The starting design is an 82-residue helical minibinder with an aspartate run at its N-terminus and an aromatic-rich stretch at its C-terminus. It finds no reliable seat on its target, an ATP-binding protein (possibly just one domain of it). Every structure and binding outcome here is computed, not measured.

Target sequence: MSTGTLHLLCGKAASGKSRLARELAEAPGTVMLAEEQWLAELFPWGISNPDDYQLYARRVRKVMGPHVVGLLRAGTSVVLDIPANTLADRRWLIDLAQQAGAAHCLHFLDVDPATCRSRLLARHALAPLAAPLDPAGYEALNRYFVAPRPEEKLQVQRHGA

Starting binder: DDDDDDDDDDDDDDDALRALAERAMRRATEAASAEAEETGDRGPLETFSRLLELFRRNRGRLTRKKIGGFLFLFLFLFYFYA

The two are predicted to dock like this:
């Protein structure tokens, strides 16, 4: 049995990352690990701002990383439902595949920003819980996003709207 | 678990805050359910449902700070992962 494949997801808010992750995980011999579900179960009241989110997400990744390497080495493919949206995050994530000697695929959801914003506005209209989601608010949600770059030498699969 | 503002006898105000927080989370979960039905993306719904259930199980024991944490995480995920 060869090593598994590591599947990563990159895309702006509301681009459909979690839907694609679930579709990929339907393949035989594949498991999905969802960072947001871990955060919800482990730290439901310890995250009170975006900086807390990043801090606790890094702690989750410290635990999750070695298990991903073990799964890949055992021949299990892994879909990481984690936003692989920054250069630093992608380097860290790809290093897991390298440690396992495993193949990787970065799934880039290159969805038109107007489509993504429309999805968020429709959800906000159904449950107006916070300040209005205007263009500046949408840009703040995506402030760290960097599209995959050729110099990263990643195996990229592009998914359009 | 660090609780900086527990036990100063604000129970009635905390109960009102708990009810408000639960109502907000329920409405957001209902919105996520409607979106999942329309788009097929059930990830946000599953996460929000788990947070809402955890909130309900612990409601009477949650301090003001912990309620704030639930609300922040819930709303952040609602906008970020939606």
């Amino acid at each position: 049995m060869s090593t598994g494949t590591l599947h990563l997801l990159c895309g702006k808010a509301a681009s459909g990352k979690s839907r694609l992750a679930r579709e990929l995980a339907e393949a035989p011999g594949t498991v999905m690990l969802a960072e947001e579900q871990w955060l919800a179960e482990l730290f439901p009241w310890g995250i009170s701002n975006p900086d807390d989110y990043q801090l606790y997400a890094r702690r989750v990744r410290k635990v999750m990383g070695p298990h991903v390497v073990g799964l890949l080495r055992a021949g299990t493919s892994v879909v990481l439902d984690i936003p692989a949206n920054t250069l630093a995050d992608r380097r860290w994530l790809i290093d897991l595949a390298q440690q396992a000697g495993a193949a990787h695929c970065l799934h880039f959801l290159d969805v038109d920003p107007a489509t993504c914003r429309s999805r968020l506005l429709a959800r906000h209209a159904l449950a107006p819980l916070a300040a209005p989601l205007d263009p500046a608010g949408y840009e703040a949600l995506n402030r760290y996003f960097v599209a995959p770059r050729p110099e990263e030498k990643l195996q990229v699969q592009r998914h359009g709207a | 678990d660090d609780d900086d503002d527990d036990d100063d006898d604000d129970d009635d105000d905390d109960d009102a805050l708990r009810a408000l927080a639960e109502r907000a989370m329920r409405r957001a979960t209902e919105a996520a359910s409607a979106e999942a039905e329309e788009t097929g993306d059930r990830g946000p719904l599953e996460t929000f449902s788990r947070l809402l259930e955890l909130f309900r199980r612990n409601r009477g024991r949650l301090t003001r700070k912990k309620i704030g944490g639930f609300l922040f995480l819930f709303l952040f995920l609602f906008y970020f992962y939606a």

With E46R and A82P in place, the binder is predicted to bind better, and this mutant becomes the running best. The backbone of P82, at the binder's tip, hydrogen-bonds to the backbone of target K17, while R46 in helix 2 has no lasting partner. Proline may stiffen the tip in a useful shape, but the two substitutions aren't separated.

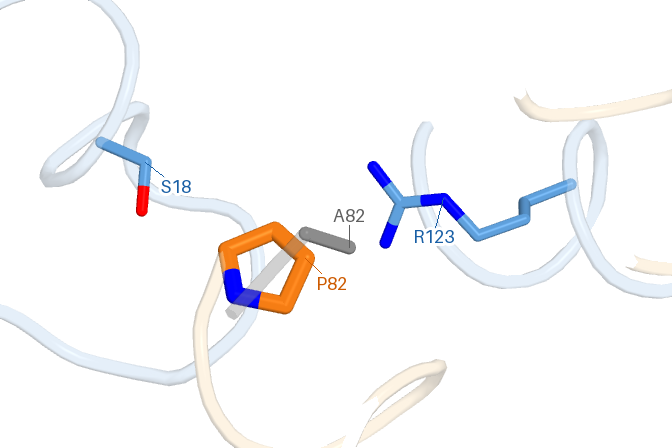
A82P near target S18 and R123, with the old binder laid onto the new pose (old side chain gray, new one orange, target residues blue). Only one of the repeated predictions is pictured each time, with dashes for its possible hydrogen bonds; only those that persist from model to model count as bonds in the text.

If D41V and Y79M are made, the binder is expected to bind worse, so neither is kept. Loop residue D41 had a salt bridge to target R22, and Y79 in helix 3 packed against and hydrogen-bonded to target H124. Valine and methionine lack those polar groups, and the pose becomes uncertain.

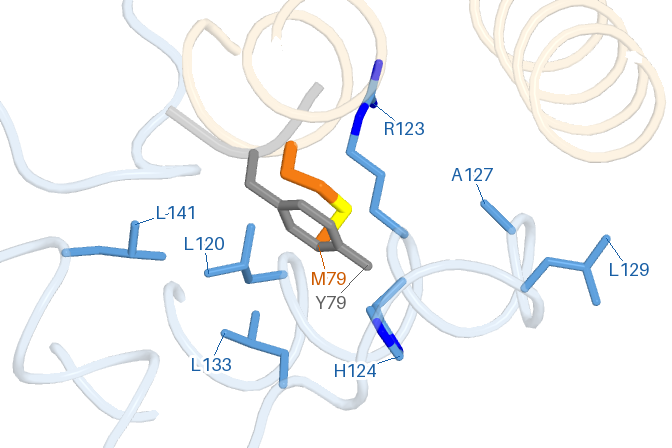
Y79M among target L120, H124, L133 and L141.

The mutant carrying R26E, L75Q and L77I outperforms the running best in predicted binding and replaces it. In helix 3, L75 leaned on target L129, whereas Q75 sits against target A130 and hydrogen-bonds to its backbone, a plausible source of the gain. I77 meets target E36 as the leucine did, and position 26 in helix 1 stays unengaged.

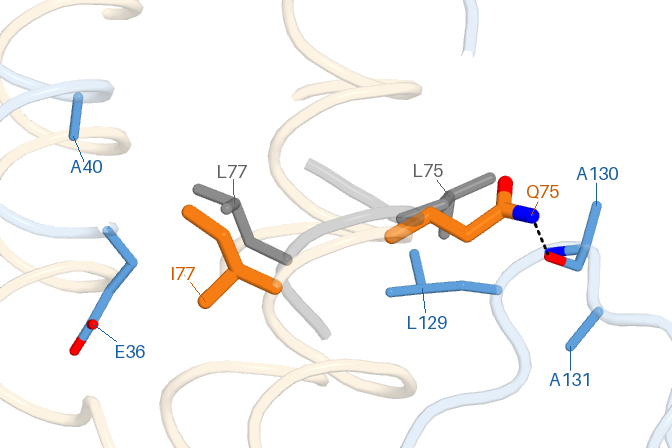
L75Q and L77I with target E36, L129 and A130.

For F78Q and Y81N, the computed effect on binding is strongly unfavorable, and both are dropped. These helix 3 rings covered separate patches: F78 lay against target R123, A127 and L129, while Y81 touched target E35, E36 and P83 and hydrogen-bonded to E35 and Y53. With smaller amides in their place, no dependable pose emerges.

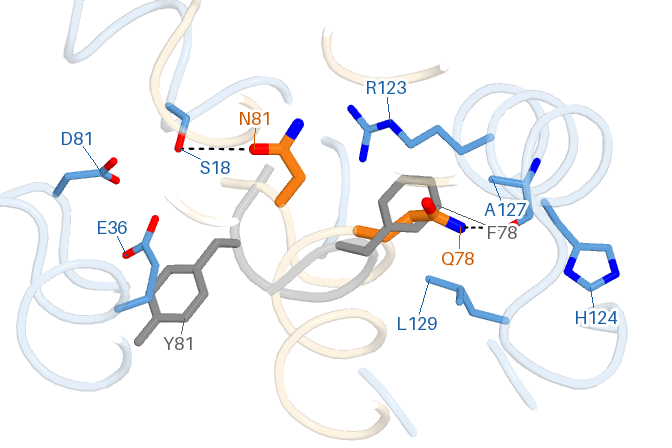
F78Q and Y81N with target S18, E36, R123 and L129.

With Y79M and P82L, predicted binding is worse and the running best stands. M79 still reaches target L120, H124 and L133 but loses the tyrosine's hydrogen bonds to H124 and the L129 backbone. L82 stays against target R123 without proline's backbone bonds to target G16 and K17. Packing alone seems a poor replacement.

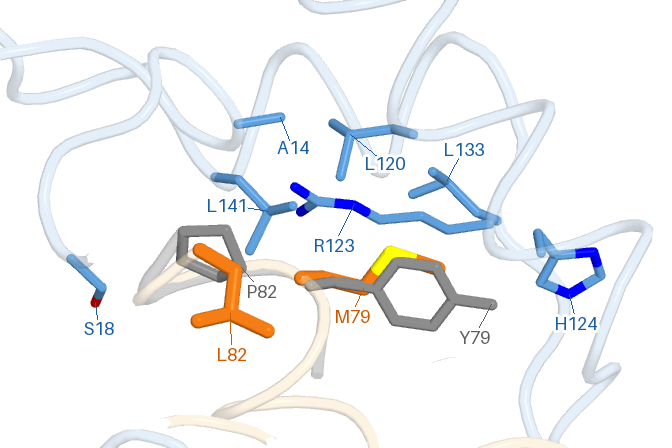
Y79M and P82L with target L120, R123, H124 and L133.

If K66I and P82Y go in, the binder is predicted to bind worse, so they are set aside. Position 66 in helix 3 touches target W45 either way. Y82 moves against target S18 and gives up the backbone bonds to G16 and K17, while binder F78 loses target L129. A bulky tip may fit this loop badly.

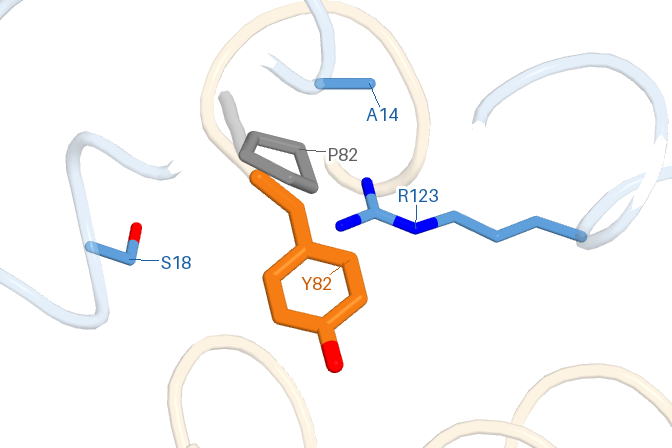
P82Y beside target A14, S18 and R123.

Carrying A24R and G69A, the binder beats the running best in modelled binding, and both substitutions stay. In helix 3, G69 only grazed the loop around target W45, whereas A69 rests on that tryptophan. Alanine also favors a helix more than glycine does, which could help. Position 24 in helix 1 just brushes target L129 before and after, and binder Y79 gains target L141.

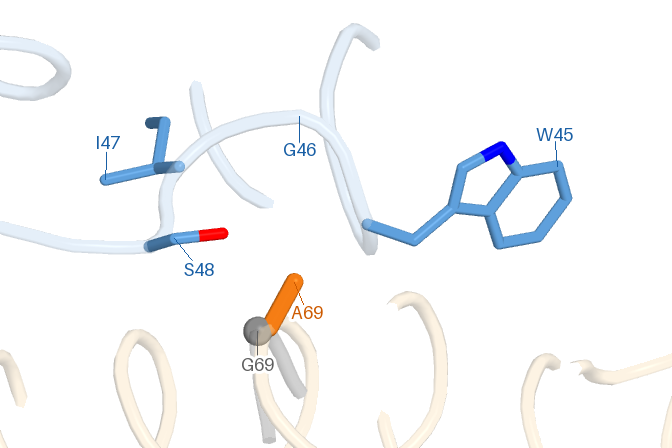
G69A facing target W45, G46, I47 and S48.

The predicted effect of G68R with Y81N is strongly unfavorable, so the pair is discarded. Position 68 in helix 3 has no persistent target contact in either form. N81 hydrogen-bonds to target Y53 but loses the tyrosine's hold on target S18, E35, E36 and P83, and binder P82 loses its bond to target G16. That makes the missing ring the likelier cause.

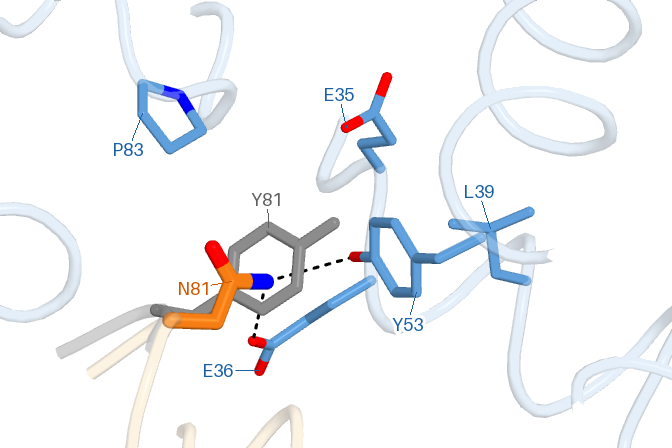
Y81N among target E35, E36, Y53 and P83.

With A31G, G40H, F74W and F80Y together, the binder is expected to bind far worse, and none is retained. A31 in helix 1 had rested on target L126, and F80 in helix 3 on target Y53 and P83. Loop residue G40 and helix 3 residue F74 only skimmed target R22 and L129, respectively. The mutant can't be placed reliably, so contacts don't identify a culprit.

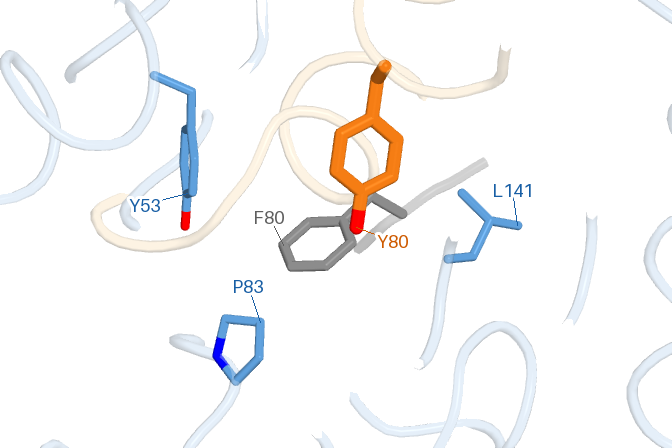
F80Y near target Y53, P83 and L141, with the mutant laid onto the earlier pose.

If F78Y and Y81N are made, computed binding is far worse, and the running best is unchanged. Y78 keeps the packing against target R123, A127 and L129, though a backbone hydrogen bond to R123 goes. N81 engages only target E36, and binder F80 slips off target P83. Again, shrinking position 81 looks like the larger disruption.

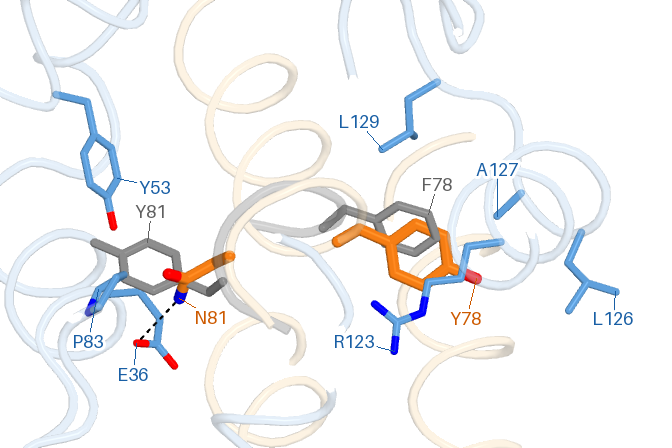
F78Y and Y81N with target E36, P83, R123 and L129.

The mutant with D41W and L51Y falls far below the running best in predicted binding and is dropped. W41 lies against target R22 but cannot form the salt bridge. Y51 in helix 2 keeps leucine's contacts with target A40 and P44 and adds a hydrogen bond to the P44 backbone. However, binder L54 and L73 both leave that proline, suggesting that extra bulk disturbs the fit.

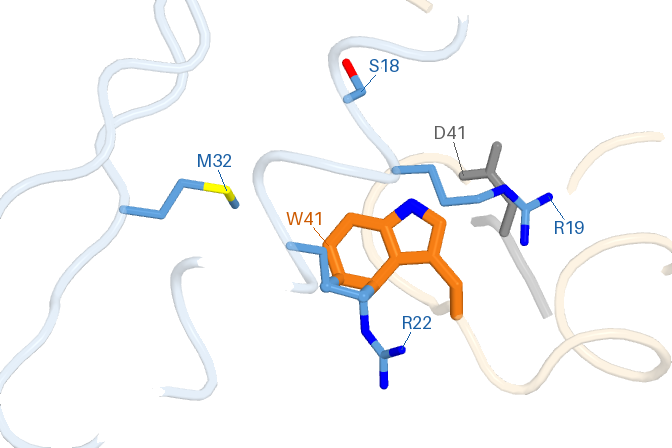
D41W near target S18, R19 and R22.

For A31K, L54I, A69M and F72L, the modelled effect is strongly unfavorable, so none carries forward. Binder A31 and A69 sat against target L126 and W45, L54 in helix 2 against target P44, and F72 in helix 3 along target I47 through P50. Crowding at the alanine sites or loss of the ring could be responsible, but there is no trustworthy pose to check.

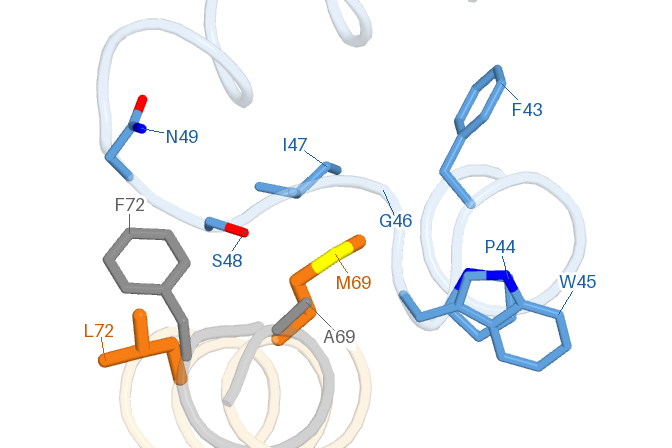
A69M and F72L near target W45, I47, S48 and N49, with the mutant laid onto the earlier pose.

With R42P, L54I, F78Y and F80M in place, the binder is predicted to bind better and becomes the running best. Loop residue P42 settles against target R22, which the arginine hardly reached, and I54 keeps the contact with target P44. Y78 hydrogen-bonds to the backbone of target R123. M80 trades target Y53 and P83 for L141, and its backbone bonds to target K17. No substitution can take sole credit, but L54I and F78Y, both seen in losing mutants, are evidently acceptable here.

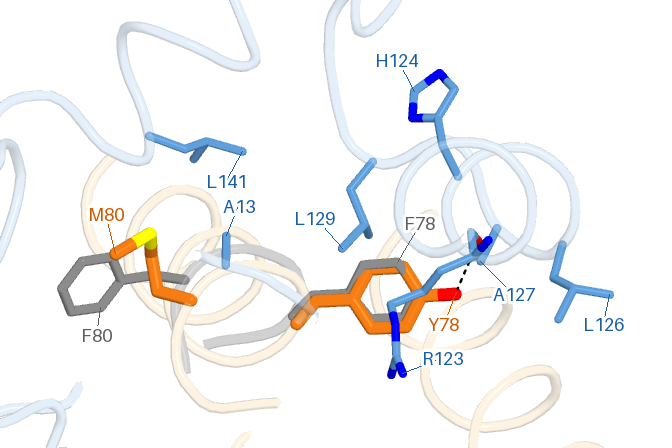
F78Y and F80M with target A13, R123, L129 and L141.

If A31T, F76K, Y79R and Y81F are introduced, the binder is expected to bind far worse, and all are rejected. Positive charges replace the helix 3 rings that met target Y53 (F76) and target L120, H124, L133 and L141 (Y79). F81 lacks a hydroxyl for target E35, and T31 adds bulk by target L126. Any of these could explain why the pose is no longer well defined.

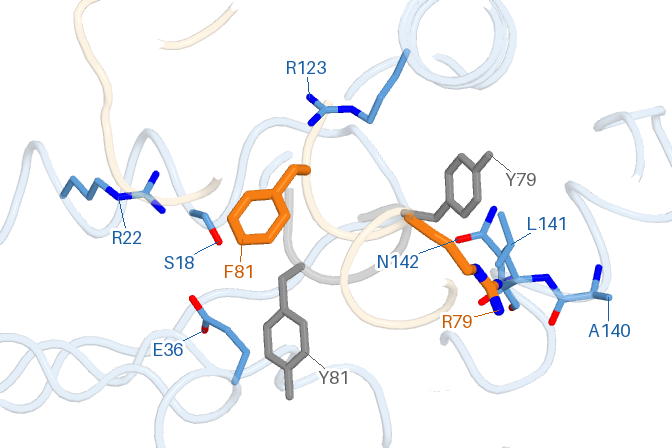
Y79R and Y81F near target S18, E36, R123 and L141, with the mutant laid onto the earlier pose.

Carrying R46K, I77M, Y79E and P82G, the binder badly underperforms the running best in predicted binding, so nothing is kept. E79 loses target H124 and puts a carboxylate among the target's leucines, which is probably costly. K46 loses the hydrogen bond that arginine now makes to target Q37. G82 bonds to the backbone of target G16 and K17 but leaves R123, while M77 keeps target E36 and adds L39.

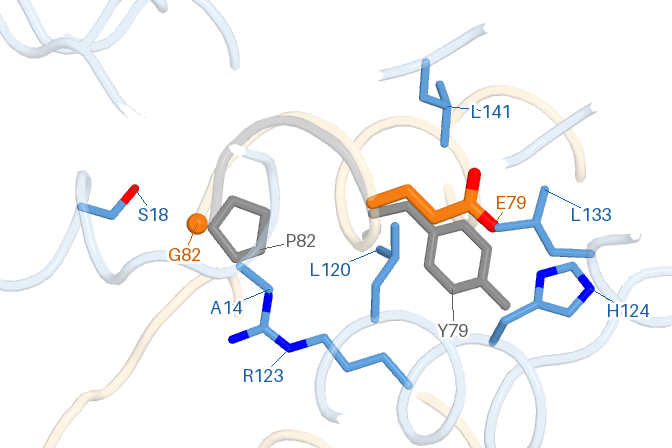
Y79E and P82G with target L120, R123, H124 and L141.

For D41A and K66R, the computed effect is roughly neutral, and the running best stays. A41 still touches target R19 but gives up the salt bridge to R22, and R66 lies on target W45 as lysine did. The bridge therefore looks dispensable here, so its loss may not explain the D41V and D41W mutants.

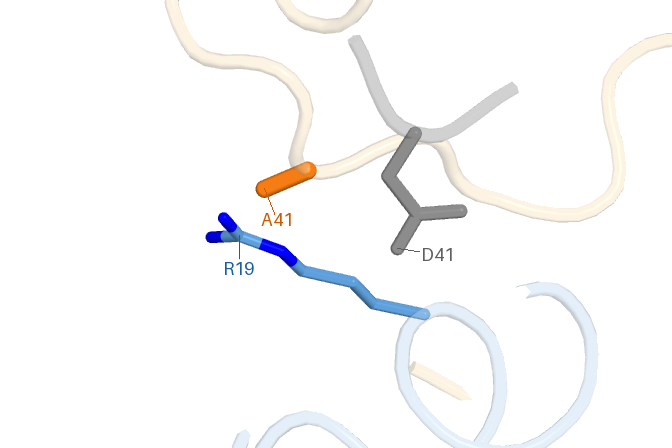
D41A beside target R19, with the old binder laid onto the new pose.

The best design overall carries A24R, R26E, R42P, E46R, L54I, G69A, L75Q, L77I, F78Y, F80M and A82P. It has a confidently modelled interface and is predicted to bind far better than the start.

Final binder: DDDDDDDDDDDDDDDALRALAERRMERATEAASAEAEETGDPGPLRTFSRLLEIFRRNRGRLTRKKIGAFLFLFQFIYYMYP

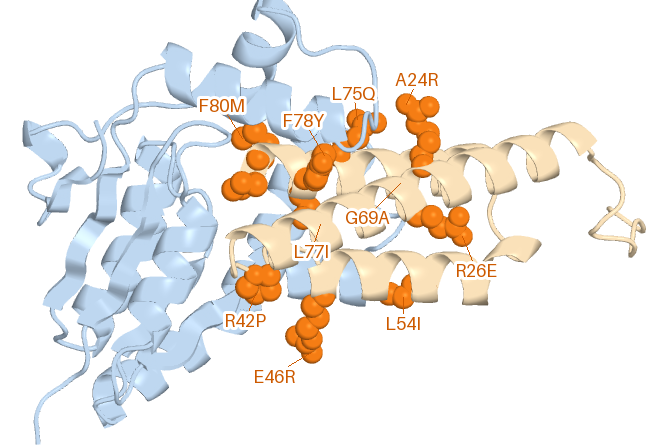
The final complex, with the target pale blue, the binder pale orange and side chains that differ from the start as orange spheres.

The predictions favor a binder anchored by the end of helix 3, though all of this is inferred from grouped substitutions. They prefer tyrosines that both pack and hydrogen-bond: Y79 against target H124 and its neighboring leucines, and Y81 against target E35, E36 and P83. Around these, they favor an aromatic at 78, methionine at 80 and proline at 82, with the binder's backbone bonding to target A14, K17 and S18.

A second, mostly hydrophobic patch covers target P44 through P50 using binder L51, I54, A69, F70 and F72. Polar support comes from binder R46 to target Q37, binder R50 to target E41, and binder E35 to target R123. The predictions argue for keeping alanine at binder positions 31 and 69. They argue against a small polar residue at 81, a charge at 79, replacing P82, or adding large aromatics at 41 and 51 together.